# A nanobody interface with an archaeal DUF2007 protein

The target was a DUF2007 domain-containing protein from a Candidatus Aenigmatarchaeota archaeon.

Target sequence: MDAVFFIKKERYENIKNMLLSDDMVSRQSLDFRDNKVLGMENEGYYLKISGSKESIEKARKIIGSSGKELIGKEKELILKKINEQENDAVAGFGNIFG

Starting nanobody, numbered sequentially along the chain: QVQLQESGGGLVQPGGSLRLSCAASGRTFRILSMSWFRQAPGKEREFVATASGIDGKTFYADSVQGRFTVSRDNAKNTVYLQMNSLKPEDTAVYYCAIYVERGDYYVLRYWGQGTQVTVSS

Modelled complex:
Amino acid sequence: MDAVFFIKKERYENIKNMLLSDDMVSRQSLDFRDNKVLGMENEGYYLKISGSKESIEKARKIIGSSGKELIGKEKELILKKINEQENDAVAGFGNIFG
Amino acid sequence: QVQLQESGGGLVQPGGSLRLSCAASGRTFRILSMSWFRQAPGKEREFVATASGIDGKTFYADSVQGRFTVSRDNAKNTVYLQMNSLKPEDTAVYYCAIYVERGDYYVLRYWGQGTQVTVSS
Repeated sequence: MDAVFFIKKERYENIKNMLLSDDMVSRQSLDFRDNKVLGMENEGYYLKISGSKESIEKARKIIGSSGKELIGKEKELILKKINEQENDAVAGFGNIFG
Repeated sequence: QVQLQESGGGLVQPGGSLRLSCAASGRTFRILSMSWFRQAPGKEREFVATASGIDGKTFYADSVQGRFTVSRDNAKNTVYLQMNSLKPEDTAVYYCAIYVERGDYYVLRYWGQGTQVTVSS
């Protein structure tokens, strides 16, 4: 199950540390990217979470008003952009799970 | 970019011990957390342990709590898994996984290629 969040620039370091320090959430696949690295104009960060429903719900609570969950076309656009960058990084030496 | 190399796997009798190592090498990126996962034949990959570089905490799966100890040597960018009181159900390929921060651009997780642990008489 995948979820995508936008995180406000001024909250990013705190939210990143909270998510990566949480036992349940940090076990999942987390992918943070600066919006500008993805070619987006608004300041902030995107987070893709791949994991259990429970872990995504906990991440949603931790993020709270510091960000926004993306759905529909916005979510699909960000997932597409992340996947395009992964193709450049998928030289694949240590990652066999995809 | 970042390469991970696990070592220390092998065949051990029930009740025995093994120590796994995973060394990270490559560009000078900040490594945020180092973790172990495992996958037995025909089963999904499962979490084993984490040594967090953010707050220094360690986390363990219930199935290994009290028997396994995770630690890291930041000078060597190496994570260890001390496995004691091994049981046949601990048989799996053990994978190292790390979160790497590249400046303020991204945080991604990287995986090693795995090392086989077999617990059998």

Nothing was measured in a lab, so every structure and outcome here is a computed prediction.

## Polar positions in CDR3 and CDR2

Step 1 was E101→R/R109→E. Binder E101 had formed a salt bridge with target K16 while lying near target E13, and binder R109 had hydrogen-bonded to the target backbone at S26, R27 and Q28. When the pair was introduced, predicted binding declined sharply. No reliable pose emerged, and the starting sequence remained the working design. Glutamate cannot donate arginine's hydrogen bonds, and arginine cannot pair with a lysine, so either mutation could have been responsible.

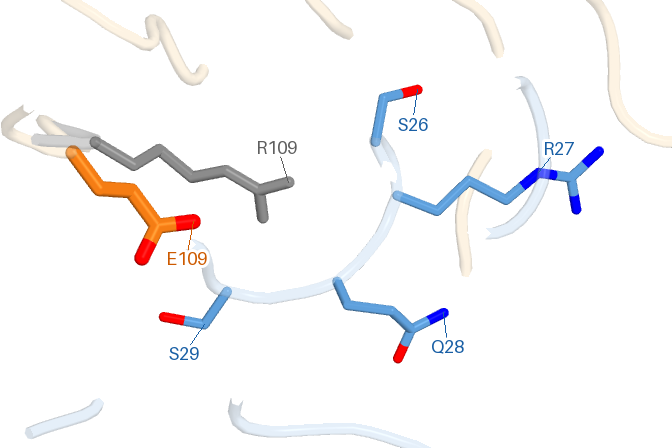
R109→E laid onto the earlier pose near target S26 to S29, with the old side chain gray, the new one orange and target residues blue. Dashes in these pictures mark polar contacts in a single prediction; a bond that most other predictions lack is treated as absent in the text.

Step 2 was S52→N/D104→T. S52 in CDR2 had no steady partner, and D104 in CDR3 had bonded through its backbone to target Y45. The computed binding call was a large gain, and both mutations entered the working design. N52 reached the backbone of target L20 with a hydrogen bond, T104 kept the Y45 bond, and binder Y99 gained one to the backbone of target S26. Asparagine's longer reach was a plausible cause, though removing the charge at 104 may also have mattered.

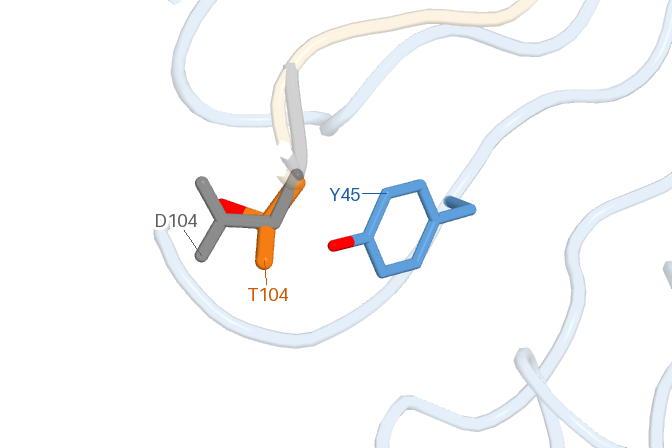
D104→T beside target Y45.

Step 3 was D55→S, at a CDR2 residue that had only grazed target S21. For this binder, the mutation was predicted to help binding, and it was kept. Serine made equally little contact, but neighboring binder I54 now rested against S21. A smaller, uncharged residue may have let the loop settle closer to the target helix.

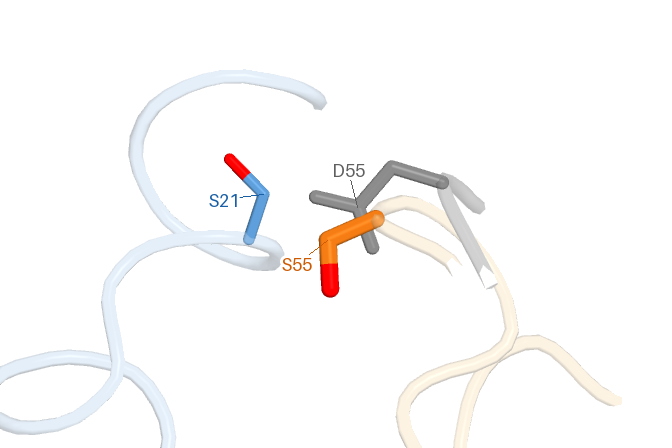
D55→S beside target S21.

## CDR1 and the helix around target L20

Step 4 was S33→I/I54→V. S33 in CDR1 had made no consistent contact, while I54 in CDR2 had lain against target N17, L20 and S21. When the pair was modeled, the complex was stabilized, and both mutations were carried forward. I33 packed against target L20, V54 retained the partners of I54, and binder S55 closed onto target S21. Covering more of the nonpolar leucine was the likely benefit, although neither mutation was tried alone.

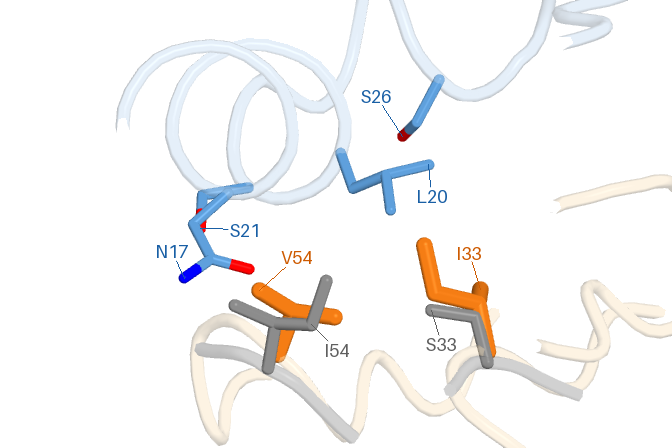
S33→I/I54→V with target N17, L20, S21 and S26.

Step 5 was I33→P, replacing the binder side chain that had just met target L20. With proline in the working design, predicted binding fell steeply, and I33 stayed. The variant could not be placed with confidence. Proline lacks a backbone NH and restricts the chain's shape, so it may have distorted the end of CDR1 as well as giving up nonpolar contact.

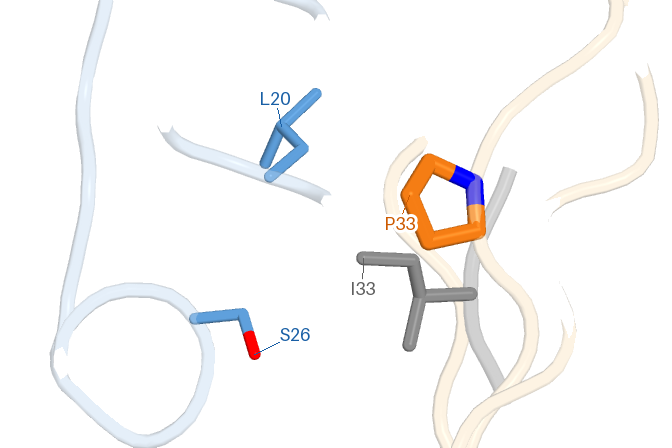
I33→P near target L20 and S26.

## CDR3 along the target strand

Step 6 was Y106→L/R109→I. In the working design, binder Y106 lay against target R33 and F93, and binder R109 bonded to the backbone of target R27. The predicted call was a large loss, and the pair was dropped. There was no dependable pose to inspect. Removing the aromatic ring, the arginine's hydrogen-bond donors, or both could have accounted for the result.

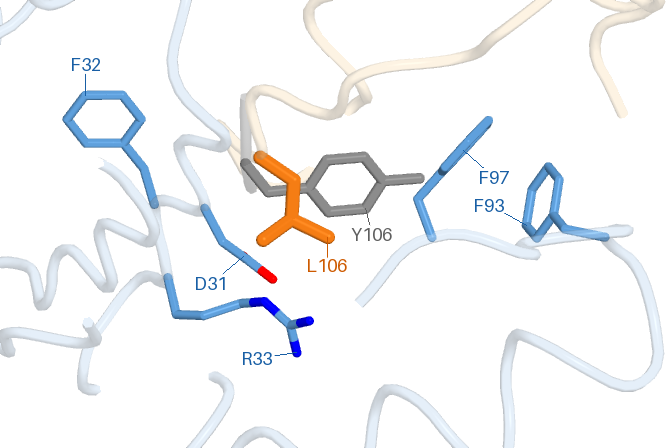
Y106→L with target D31, F32, R33, F93 and F97.

Step 7 was Y106→T alone, at the same binder contact with target R33 and F93. This mutation was expected to hinder binding severely and was not kept. Threonine only brushed target F32, R33 and D34. Its neighbors shifted too: binder T104 lost its bond to target Y45, and binder Y105 exchanged target D34 and V37 for Y12 and Y45. The tyrosine at 106 therefore seemed to hold this stretch of CDR3 in line with the target strand.

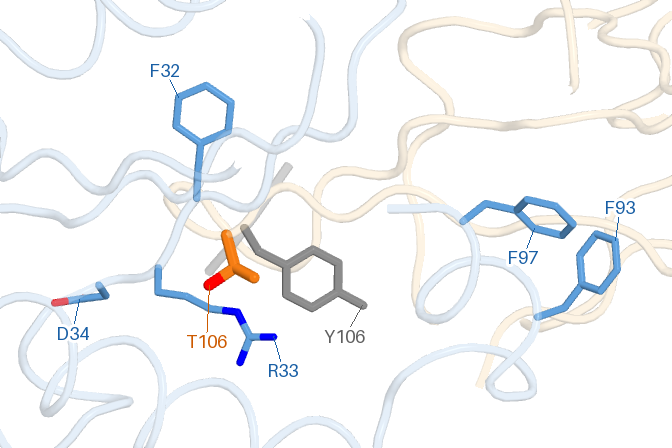
Y106→T with target F32, R33, D34, F93 and F97.

## The surface from target L20 to L30

Step 8 was I33→F/F59→H. Binder I33 had touched target L20, and F59 in CDR2 had leaned on target D23. Once modeled, the complex was strongly destabilized, so the working design stood. No clear binding pose was found. Phenylalanine may have been too bulky at 33, or histidine too polar at 59, but the two effects could not be separated.

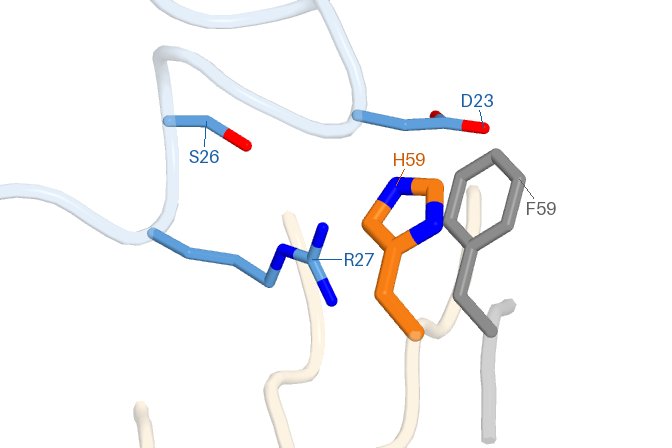
F59→H near target D23, S26 and R27.

Step 9 was N52→S/Y99→R. Binder N52 had bonded to the backbone of target L20. Y99 in CDR3 had packed against target L20 and L30 and bonded to the backbone at S26, Q28 and L30. When these mutations were introduced, predicted binding declined, and neither was retained. R99 preserved the hydrogen bonds and the L20 contact but no longer packed against L30, while S52 scarcely reached L20. Arginine apparently covered only part of tyrosine's role, though the lost N52 bond could equally have explained the decline.

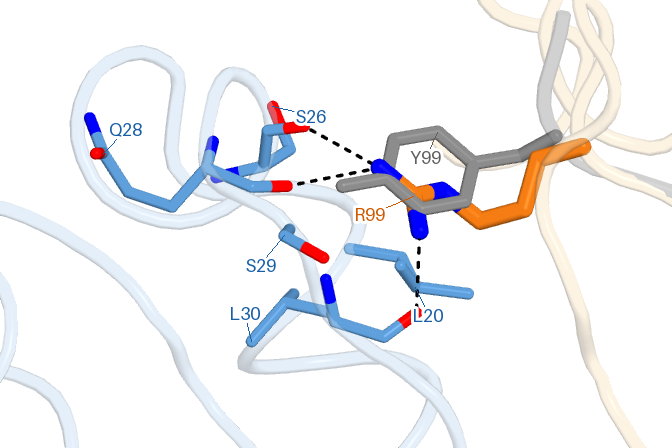
Y99→R with target L20, S26, Q28, S29 and L30.

Step 10 was F59→Y/Y99→V, changing the binder ring beside target D23 and the one spanning target L20 and L30. The computed call was a heavy loss of binding, and the pair was set aside. Y59 still lay against D23, but V99 only skimmed L20 and made none of tyrosine's hydrogen bonds. A new bond from binder R109 to the backbone of target S26 did not compensate. The contacts pointed toward valine being too short, without excluding a cost at 59.

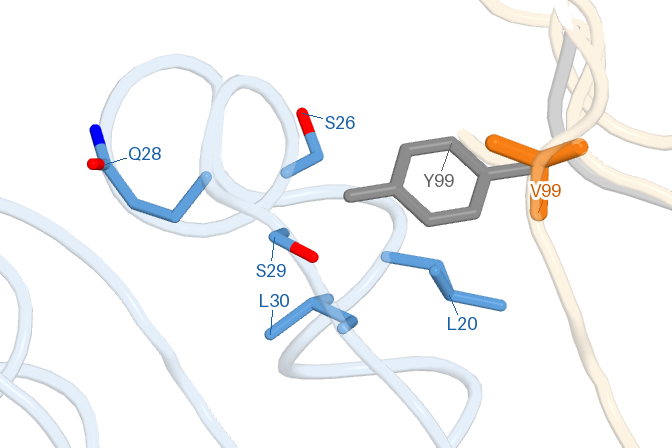
Y99→V with target L20, S26, Q28, S29 and L30.

Step 11 was S55→K, where the binder's serine had rested on target S21. For this binder, lysine was predicted to hinder binding greatly, and S55 remained. K55 found no steady partner, binder V54 came away from target N17 and L20, and binder Y99 lost its bond to target S26. Together with the earlier aspartate, this suggested that larger, charged side chains here kept CDR2 from seating against the helix.

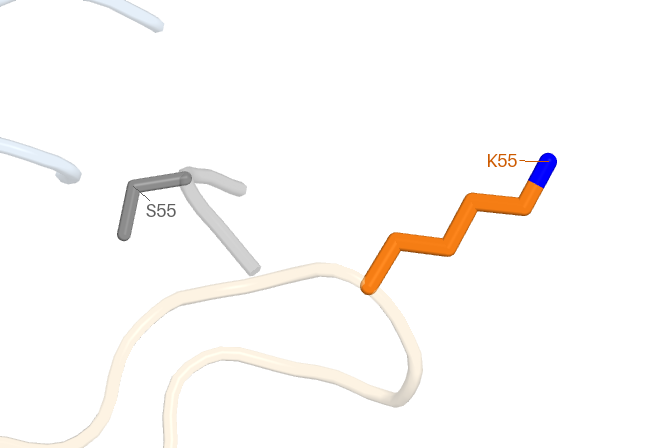
S55→K, with the earlier binder laid onto the new pose.

Step 12 was Y99→H alone, at the binder tyrosine that joined target L20 and L30 to the nearby target backbone. When histidine was modeled, the complex was destabilized, and Y99 was retained. H99 kept its packing and hydrogen bond with target L30 but lost L20, S26 and Q28. Elsewhere, binder N52 gained a bond to target S26, and binder R109 met target S29. The smaller ring probably could not span the whole site as tyrosine had.

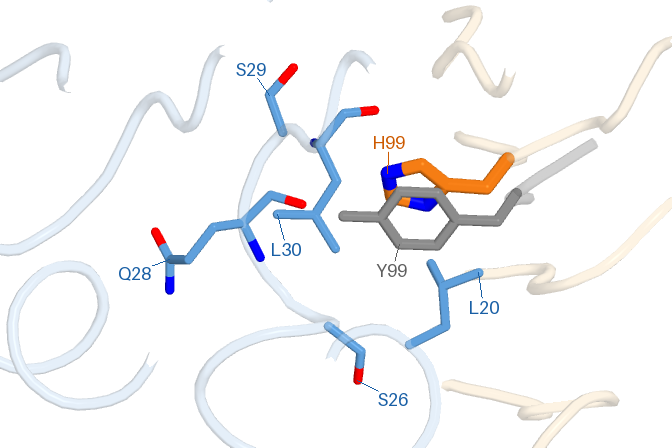
Y99→H with target L20, S26, Q28, S29 and L30.

## CDR3 side chains and the neighboring loops

Step 13 was I33→Y/R109→K. Binder I33 had covered target L20, and binder R109 had bonded to the backbone of target R27. On introducing the pair, predicted binding dropped sharply, and the working design was unchanged. The pose was too uncertain to assign contacts. Lysine kept the charge but lacked arginine's branched hydrogen-bonding group, while tyrosine may have crowded position 33. Either could have been the cause.

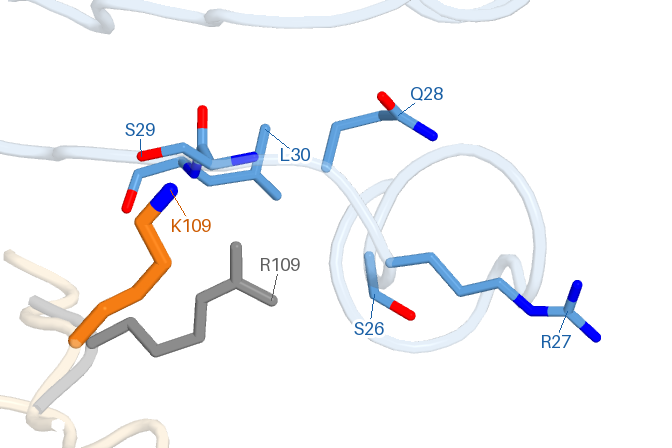
R109→K laid onto the earlier pose beside target S26 to L30.

Step 14 was S55→Q/R109→Q, at the binder's contacts with target S21 and the R27 backbone, respectively. The predicted binding call was a large loss, and both were discarded. Q55 stayed against S21 and added a bond to its backbone, whereas Q109 made only glancing contact with target Q28, S29 and L30. Binder Y99 lost its bond to target S26, and binder L108 picked up target R33. Losing arginine's reach and charge seemed the likelier cause, although extra bulk at 55 could have contributed.

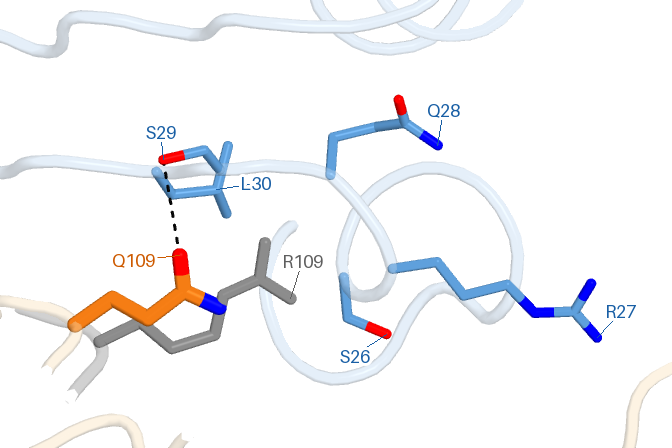
R109→Q beside target S26 to L30.

Step 15 was S55→A/Y106→W. Binder S55 had sat against target S21, and binder Y106 against target R33 and F93. The pair was computed to hinder binding and was not adopted. Alanine kept the S21 contact, but tryptophan left R33 and F93 for target F97, and binder Y99 again lost its bond to target S26. The larger ring may have fitted tyrosine's site poorly, though the missing serine hydroxyl was another candidate.

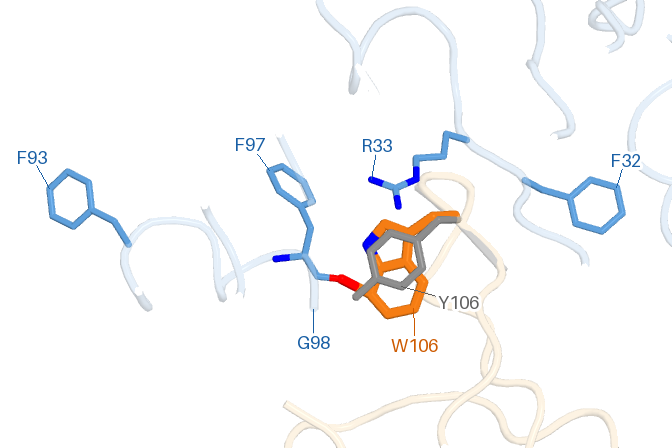
Y106→W with target F32, R33, F93, F97 and G98.

Step 16 was Y106→D, putting an acid in place of the binder ring beside target R33 and F93. The modeled complex was greatly destabilized, and Y106 stayed. Aspartate still touched R33 and bonded to the backbone of target D34, but it lost F93. As with threonine, binder T104 let go of target Y45, and binder Y105 left target D34 and V37 and bonded to Y12. An opposite charge near R33 evidently could not replace the ring's packing.

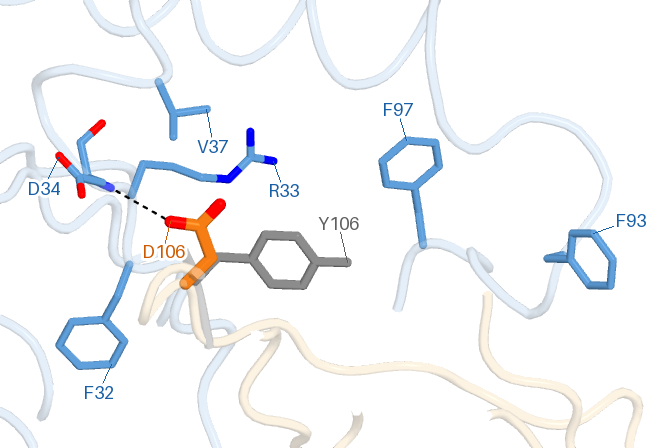
Y106→D with target R33, D34, V37 and F93.

Step 17 was Y99→W/V107→L. Binder Y99 had bridged target L20 and L30, while binder V107 had packed against target K16 and F32 and paired backbone to backbone with F32. When both were introduced, predicted binding declined steeply, and neither was kept. No trustworthy pose remained. Both mutations added bulk, so crowding was plausible, but there were no contacts to confirm it.

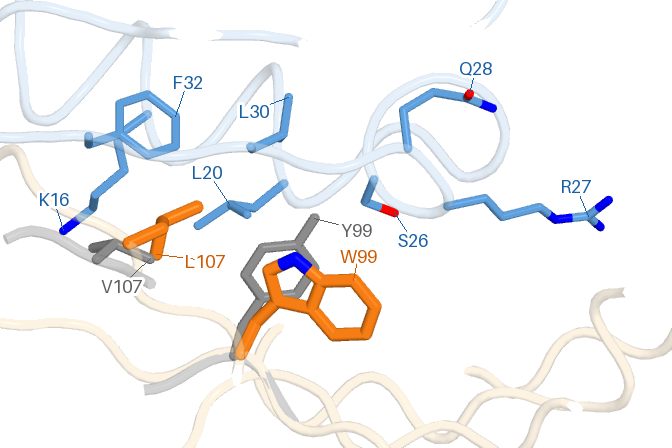
Y99→W/V107→L laid onto the earlier pose near target K16, L20, L30 and F32.

## The whole interface

The best design was the one reached in step 4, carrying S33→I/S52→N/I54→V/D55→S/D104→T. It was predicted to bind far better than the starting nanobody, with a confidently modeled interface.

Final sequence: QVQLQESGGGLVQPGGSLRLSCAASGRTFRILIMSWFRQAPGKEREFVATANGVSGKTFYADSVQGRFTVSRDNAKNTVYLQMNSLKPEDTAVYYCAIYVERGTYYVLRYWGQGTQVTVSS

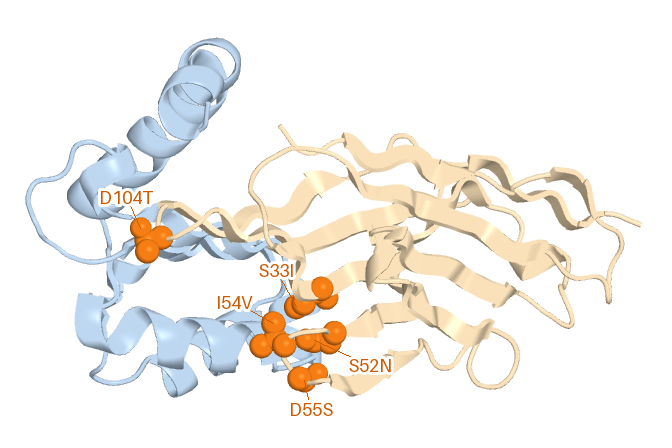
The final complex, with the target pale blue, the binder pale orange and side chains that differ from the start as orange spheres.

The predictions favored a binder that covered target L20 while laying CDR3 along the target strand from L30 to D34. On the helix side, that meant nonpolar isoleucine at binder position 33, asparagine at 52 to reach the target backbone, compact valine at 54 and small, neutral serine at 55. Of these gains, only the one at 55 was isolated.

In CDR3, the predictions favored tyrosine at 99, where it combined leucine packing with hydrogen bonds to the target backbone, and at 106, where it met target R33 and F93 and appeared to steady the neighboring backbone contacts. Arginine was the preferred residue at 109, although every replacement came with a second mutation. Binder F59, E101 and V107 supplied further packing and a salt bridge, but their separate contributions were not resolved.

The clearest things to avoid were proline at 33, lysine or aspartate at 55, histidine at 99 and short polar residues at 106. Paired mutations also argued, less firmly, against aromatic rings at 33 and tryptophan at either 99 or 106.